# A nanobody against a Massilia DUF2750 protein

The target is a DUF2750 domain-containing protein from Massilia sp. Root335, possibly a single domain of it: MIDTEQVKAVVRLPAPQRYEYFVKRVAATGTVWGLYRNGWALAKKDDGTLVFAMWPDREFARLCAEFEWDGYEPHAFALDELLGELLPQLQQDGLVPGIFRTPGSKGVMPTPGLLRVDLEDELRSLDA

The starting nanobody, numbered sequentially along its chain: QVQLVESGGGLVQAGGSLRLSCAASGRSLINSEVGWFRQAPGKEREFVAAILWLGGITYYADSVKGRFTISRDNAKNTVYLQMNSLKPEDTAVYYCAATVTSFGFTDSEEDYDYWGQGTQVTVSS

Predicted structure:
């Protein structure tokens, strides 16, 4: 459960701490959020690398549905899809995941492999 | 390279049902949209339904909404089109098609990179 005060507190965290929040939240819920409007929201780095934007919860994604993403809606996909198919495909295609950006701050952009390891490590810790 | 094979077509009476299958091979569909188009005799090919693999997000042409359901089976790399309450005007060759060029949706046949051979659906009155 996440309320308005928690949303405000979490979005104020620095990007590395938002990354940690993402990893823990997604491993616990099994759910990843993107923004969707006739396609999944992508950003671009200065070098042209495309960034697949992801959030740990609907409300965080919705906050970013502005400017070039005005009219996008939060949509969920499964952690199993992220780990088993999406991250390998991002790696093959030269894209990177962009983790938990906010309107005022870009998120961490790990390699697909690093994100997979971090999520798998968190999943193992939950099983222990 | 994606290869698509349709099956499940046939003859059915009006009001009946059919389930079409589209088996895909060659690569992952995770960044793909898989769709169904149909072409009746003497008509242009038209969009029927599509599913964006990531997230399972679906779109339907107005003429089939509420009657047709598109779905996927990740394990079998297969897309299904469940066609209920069939009408004679649903008679057509049904084609499965896929894009692998974007995480985006399209209902324009020009944007689909790969096509199956088609399967005939005939709905008798």
């Amino acid at each position: 459960m996440i309320d308005t005060e928690q949303v405000k507190a979490v979005v104020r965290l620095p990007a590395p701490q938002r990354y940690e929040y993402f990893v823990k939240r997604v491993a616990a819920t099994g759910t990843v959020w993107g923004l969707y409007r006739n396609g999944w929201a992508l950003a671009k780095k200065d070098d042209g690398t495309l960034v697949f934007a992801m959030w740990p919860d609907r409300e965080f994604a919705r906050l970013c549905a502005e400017f070039e993403w005005d009219g996008y809606e939060p949509h969920a996909f499964a952690l199993d899809e992220l780990l088993g198919e999406l991250l390998p495909q991002l790696q093959q295609d030269g894209l990177v995941p962009g983790i938990f950006r906010t309107p005022g701050s870009k998120g961490v952009m790990p390699t697909p492999g690093l994100l997979r390891v971090d999520l798998e490590d968190e999943l193992r810790s939950l099983d222990a | 390279q994606v290869q698509l094979v349709e099956s499940g077509g046939g003859l059915v009476q009006a009001g009946g049902s059919l389930r079409l299958s589209c088996a895909a091979s060659g690569r992952s569909l995770i960044n793909s949209e898989v769709g169904w188009f149909r072409q009746a005799p003497g008509k242009e090919r038209e969009f029927v339904a599509a599913i964006l693999w990531l997230g399972g997000i679906t779109y339907y042409a107005d003429s089939v909404k509420g009657r047709f359901t598109i779905s996927r089976d990740n394990a079998k790399n297969t897309v299904y089109l469940q066609m209920n309450s069939l009408k004679p005007e649903d008679t057509a060759v049904y084609y499965c098609a896929a894009t692998v060029t974007s995480f985006g949706f399209t209902d324009s046949e020009e944007d689909y990179d790969y096509w199956g051979q088609g399967t005939q659906v005939t709905v008798s009155s």

The target site combines strand residues Y36, L42, F52, H75 and F77, loop residues N38, G39, W40 and L95, and a helical stretch with E81, E85, L86, Q89, L90, Q92 and D93. Initially, the binder's CDR1 lies along the helix, CDR2 covers the aromatic residues, and CDR3 pairs its backbone with N38 and W40. All structures and binding outcomes here come from computer prediction, not experiment.

## CDR2 and the aromatic patch

The first mutant combines S28T in CDR1 with G55L in CDR2. Binder S28 grazes target E85 and Q89, while G55 skims W40, A76, F77 and E81. The modelled interface deteriorates, and no reliable pose emerges. Leucine may crowd the space glycine leaves, though the swaps are not tested separately.

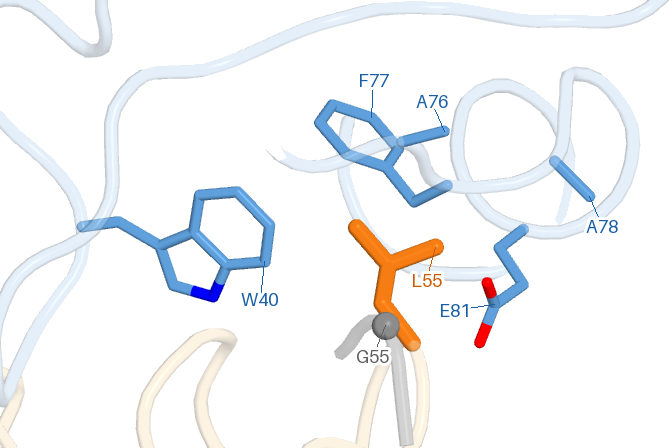
G55L laid onto the earlier pose near target W40, F77 and E81, with old side chains gray, new ones orange and target residues blue. Dashes in these pictures mark polar contacts in a single prediction; the text counts only contacts that most of the models share.

S28D, L52G and I57V come next. Binder S28 sits at the helix edge, L52 rests on target Y36, and I57 meets Y36, W40 and H75. Computed binding goes down sharply, leaving the pose uncertain. Shrinking two hydrophobic side chains may uncover the aromatic patch, and aspartate may repel E85.

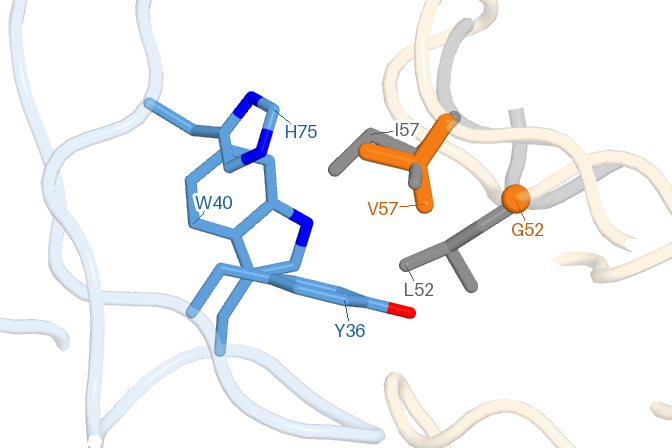
I57V and L52G laid onto the earlier pose beside target Y36, W40 and H75.

Another mutant pairs E33D, at a CDR1 position without steady contact, with L52R, replacing the leucine against target Y36. The pair is predicted to be strongly deleterious, with no dependable pose. A long, charged arginine plausibly fits this aromatic surface poorly.

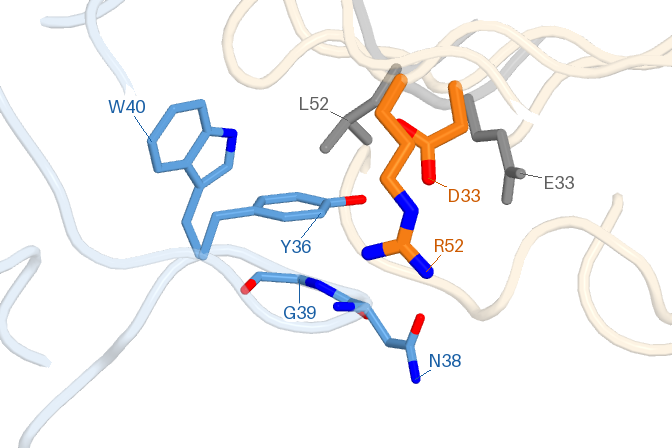
L52R and E33D laid onto the earlier pose near target Y36, N38, G39 and W40.

L54Y, I57M and F103I alter the center. Binder L54 nestles among target W40, F52, F77, E81 and L86; I57 covers Y36, W40 and H75; and F103 meets W40, F52, L86 and L90. Both L54 and F103 also hydrogen-bond to W40 through their backbones. The modelled interface deteriorates greatly and its placement becomes unreliable. All three replacements are largely hydrophobic, which suggests that shape matters too.

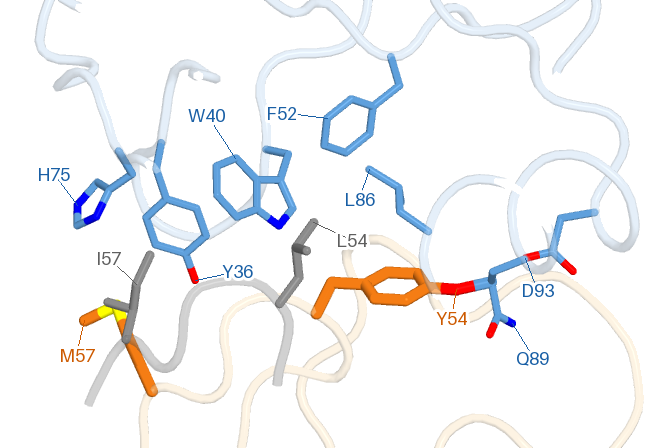
L54Y and I57M with target residues including Y36, W40, F52 and H75.

R27S removes a CDR1 arginine that brushes target Q89, and L52V shortens the leucine on Y36. Computed binding goes up, making this the best design so far. S27 has no steady contact, V52 lightly touches Y36 and W40, and the binder's G55 backbone gains a hydrogen bond to E81. Valine may let CDR2 settle differently while remaining hydrophobic, but either swap could be responsible.

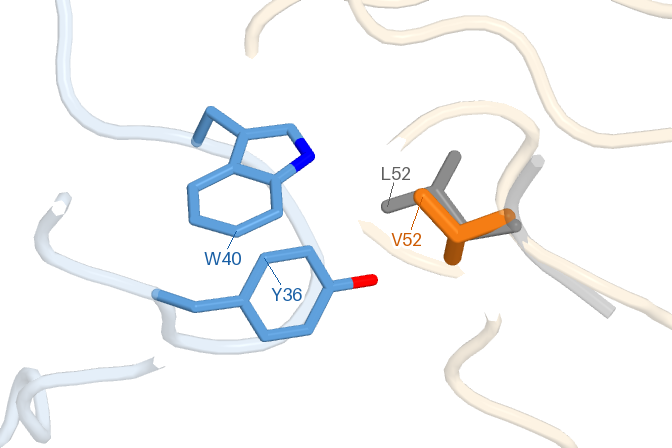
L52V beside target Y36 and W40.

On that background, L54I changes the leucine lying among target W40, F52, F77, E81 and L86, while G104F enlarges a CDR3 glycine skirting N38 and G39. Predicted binding falls steeply, and the binder finds no clear pose. Isoleucine's earlier branch may fit badly, or phenylalanine may crowd the target loop.

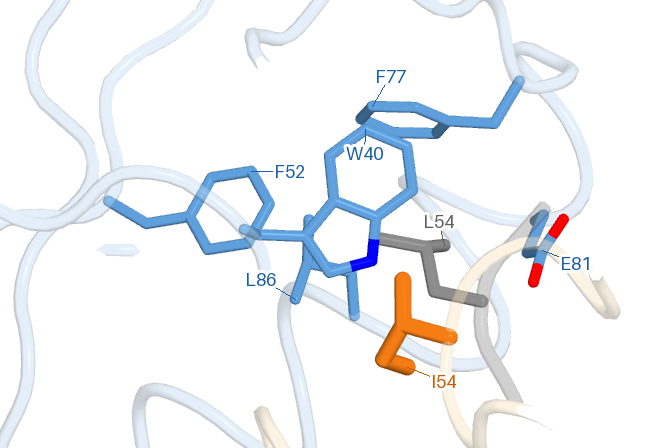
L54I among target W40, F52, F77, E81 and L86.

## The flanking loops and the strand surface

G55S and F103G are tried together. In the best design so far, binder G55 hydrogen-bonds to target E81, and F103 only grazes N38 and G39. The combination is predicted to be highly deleterious, and the pose is unresolved. Serine may disturb the CDR2 turn, while losing the ring may loosen CDR3.

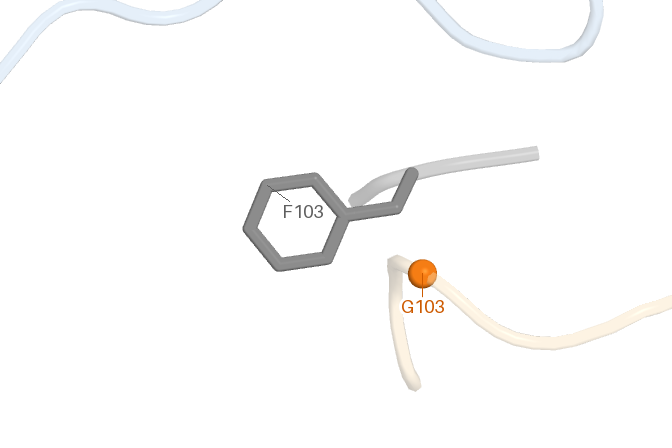
F103G laid onto the earlier pose, with no target residue close enough to draw.

N31A replaces a CDR1 residue that now lacks steady contact, and L54D puts a charge where leucine meets target W40, F52 and F77. Computed binding goes down. The binder adopts a different pose, with A31 bonding through its backbone to Y36 and D54 against L42. The cost of burying a carboxylate near E81 could explain the move.

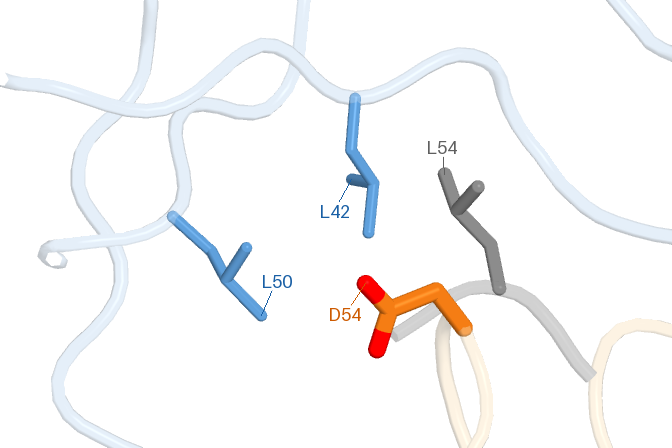
L54D near target L42 and L50, with the old binder laid onto the new pose.

N31T and E33L in CDR1 join T99I in CDR3; none of the old residues holds a steady target contact. The modelled interface improves, and all three carry forward. T31 now leans against target Q89, while L33 and I99 remain out of steady contact. The G55 bond to E81 and binder F105's packing against N38 disappear. The gain may reflect the new helix contact or better support within the loops; no swap is isolated.

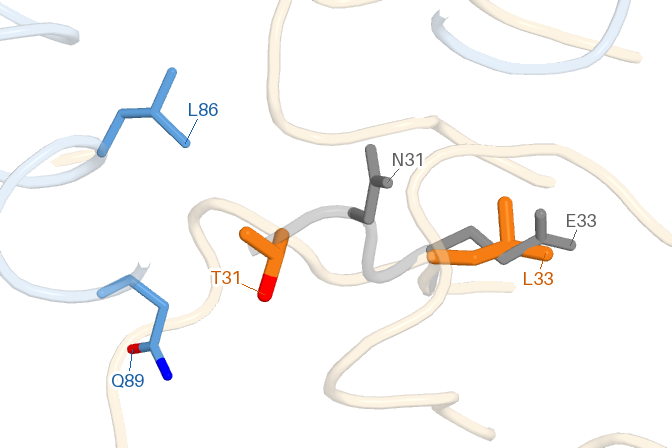
N31T and E33L near target L86 and Q89, with the old binder laid onto the new pose.

I57F changes just the CDR2 isoleucine, now touching target Y36 and H75. It is predicted to be strongly beneficial and gives the best design so far. F57 reaches W40 as well, probably because a broad ring spans this aromatic cluster better. In CDR3, T101 gains packing against D93 and F103 against L42. Binder L54 loses contact with L86, and framework R72 loses its salt bridge to E81.

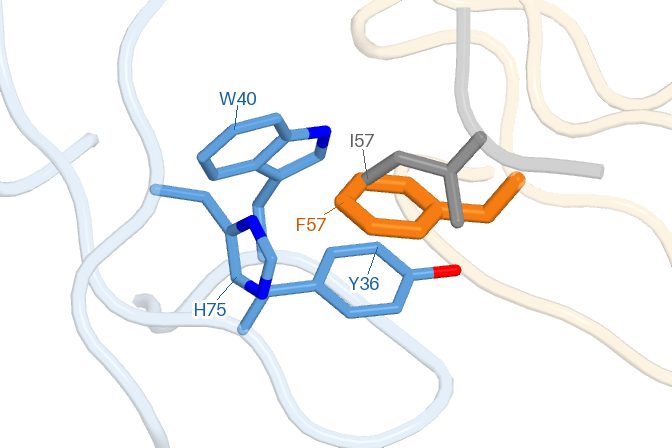
I57F against target Y36, W40 and H75.

## The helix face and the Y36 rim

I30L changes the CDR1 residue lying across target E85, L86 and Q89, while F57D replaces the ring on Y36, W40 and H75. Computed binding drops heavily, with no trustworthy pose. Trading that ring for a small anion is the likelier cause, so the result says little about leucine at 30.

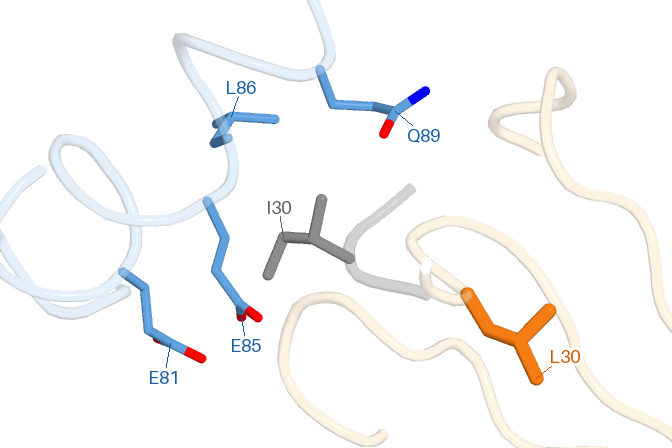
I30L laid onto the earlier pose beside target E81, E85, L86 and Q89.

I30M alone tests the same contact with target E85, L86 and Q89. The modelled interface deteriorates. M30 keeps only E85, and binder T101 loses a hydrogen bond to D93. A new T31 bond to Q89 and the return of the L54–L86 and R72–E81 contacts do not compensate. Flexible methionine probably fits the helix less snugly than branched isoleucine.

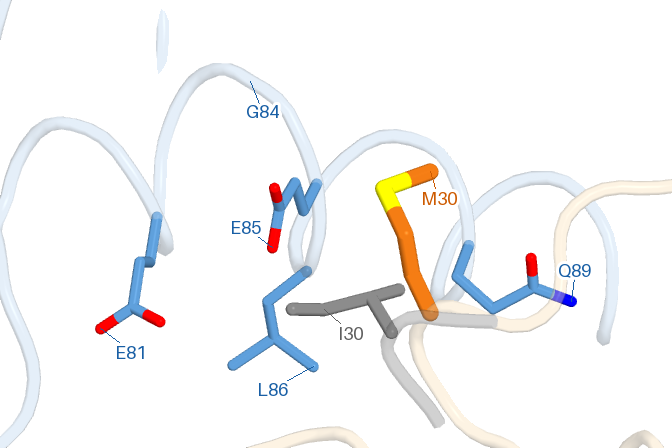
I30M beside target E81, E85, L86 and Q89.

I30F instead puts a ring in place of the isoleucine spanning target E85, L86 and Q89. This swap is predicted to be deleterious. F30 touches E81, E85 and L86 but misses Q89. Binder S28 gains a hydrogen bond to E85, L54 regains L86, and F103 trades L95 for W40. The extra bulk seems to shift how the binder sits.

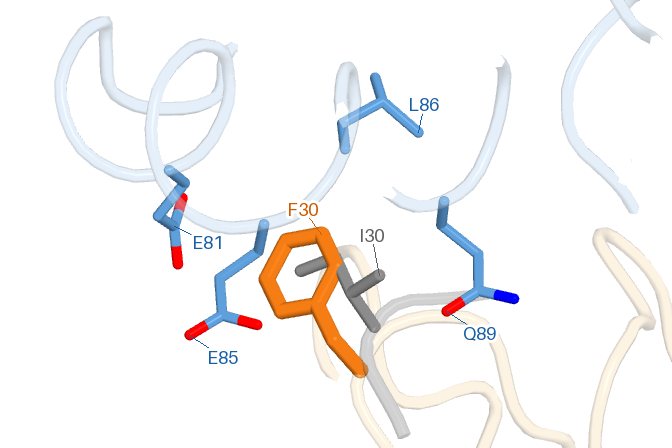
I30F against target E81, E85, L86 and Q89.

T31V exchanges a hydroxyl for a methyl on the residue resting against target Q89. Computed binding goes down markedly. V31 only skims L86 and Q89, though binder L54 regains L86. A polar group may suit this spot beside glutamine, but the contacts do not explain so large a loss.

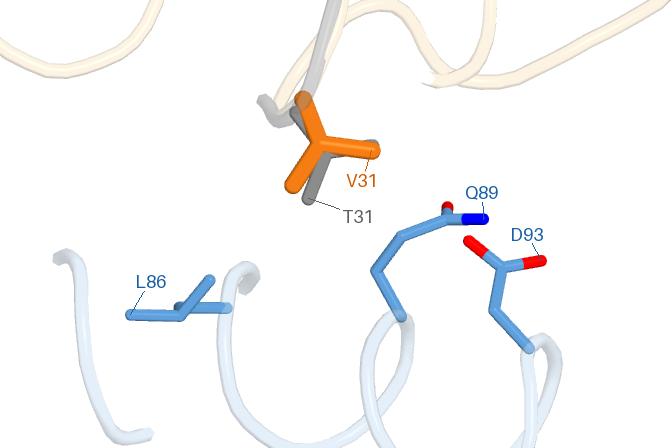
T31V near target L86, Q89 and D93.

Y59R replaces a CDR2 tyrosine that hydrogen-bonds to target Y36 and N38 and also lies against N38. The modelled interface deteriorates substantially. R59 retains only a hydrogen bond to N38, while binder F103 adds contact with W40. Tyrosine's rigid ring probably provides packing and positions its hydroxyl in a way arginine cannot match.

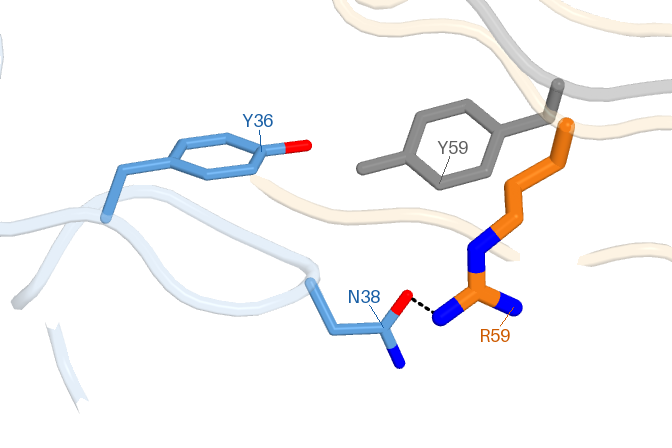
Y59R beside target Y36 and N38.

I30K, T101R and G104T are combined. Binder I30 spans target E85, L86 and Q89, T101 touches and hydrogen-bonds to D93, and G104 skirts N38 and G39. The mutant is predicted to be strongly deleterious. K30 touches only E85, R101 meets D93 without the hydrogen bond, and T104 stays peripheral. Binder W53 gains a bond to E85, and the L54–L86 and R72–E81 contacts return. Neither new cation forms a salt bridge, so close fit may matter more here than opposite charge.

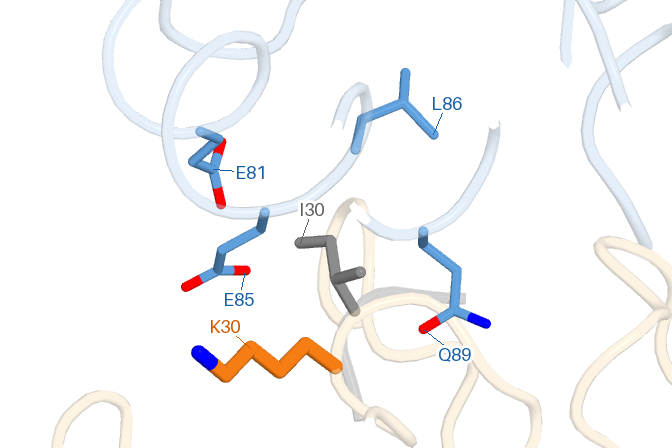
I30K beside target E81, E85, L86 and Q89.

## What the target wants

The best design overall carries R27S, N31T, E33L, L52V, I57F and T99I. Its modelled interface is confident, and its computed binding is far better than the start's: QVQLVESGGGLVQAGGSLRLSCAASGSSLITSLVGWFRQAPGKEREFVAAIVWLGGFTYYADSVKGRFTISRDNAKNTVYLQMNSLKPEDTAVYYCAAIVTSFGFTDSEEDYDYWGQGTQVTVSS

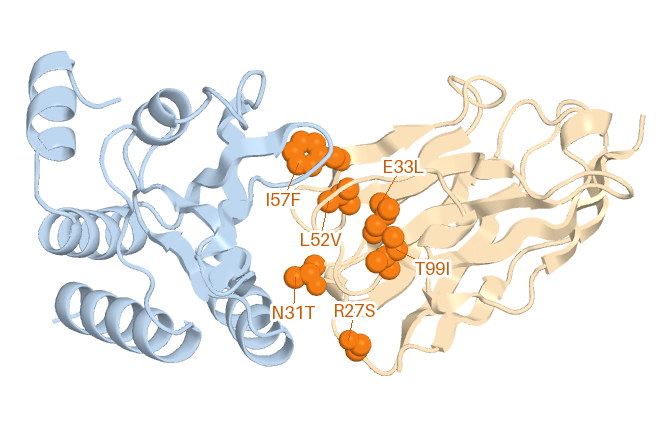
The final complex, with the target pale blue, the binder pale orange and side chains that differ from the start as orange spheres.

The predictions favor a hydrophobic center with small or precisely placed polar groups around it. The clearest preferences, from single swaps, are phenylalanine at binder 57 over target Y36, W40 and H75; isoleucine at 30 across E85, L86 and Q89; threonine at 31 against Q89; and tyrosine at 59 bonding to Y36 and N38.

Binder L54 covers target W40, F52 and F77, F103 meets L42, F52, L90 and L95, and T101 bonds to D93. The models favor keeping these three, along with the glycines at 55 and 104, although each was changed only in combination. The backbone bonds from L54 and F103 to W40, and from F105 to N38, appear in both the starting and final designs.

The predictions argue against charges at binder 52, 54 or 57, longer or bulkier residues at 30, valine at 31 and arginine at 59. The R72 salt bridge to target E81 appears dispensable: the best design lacks it, and the mutants that restore it are predicted to bind less well.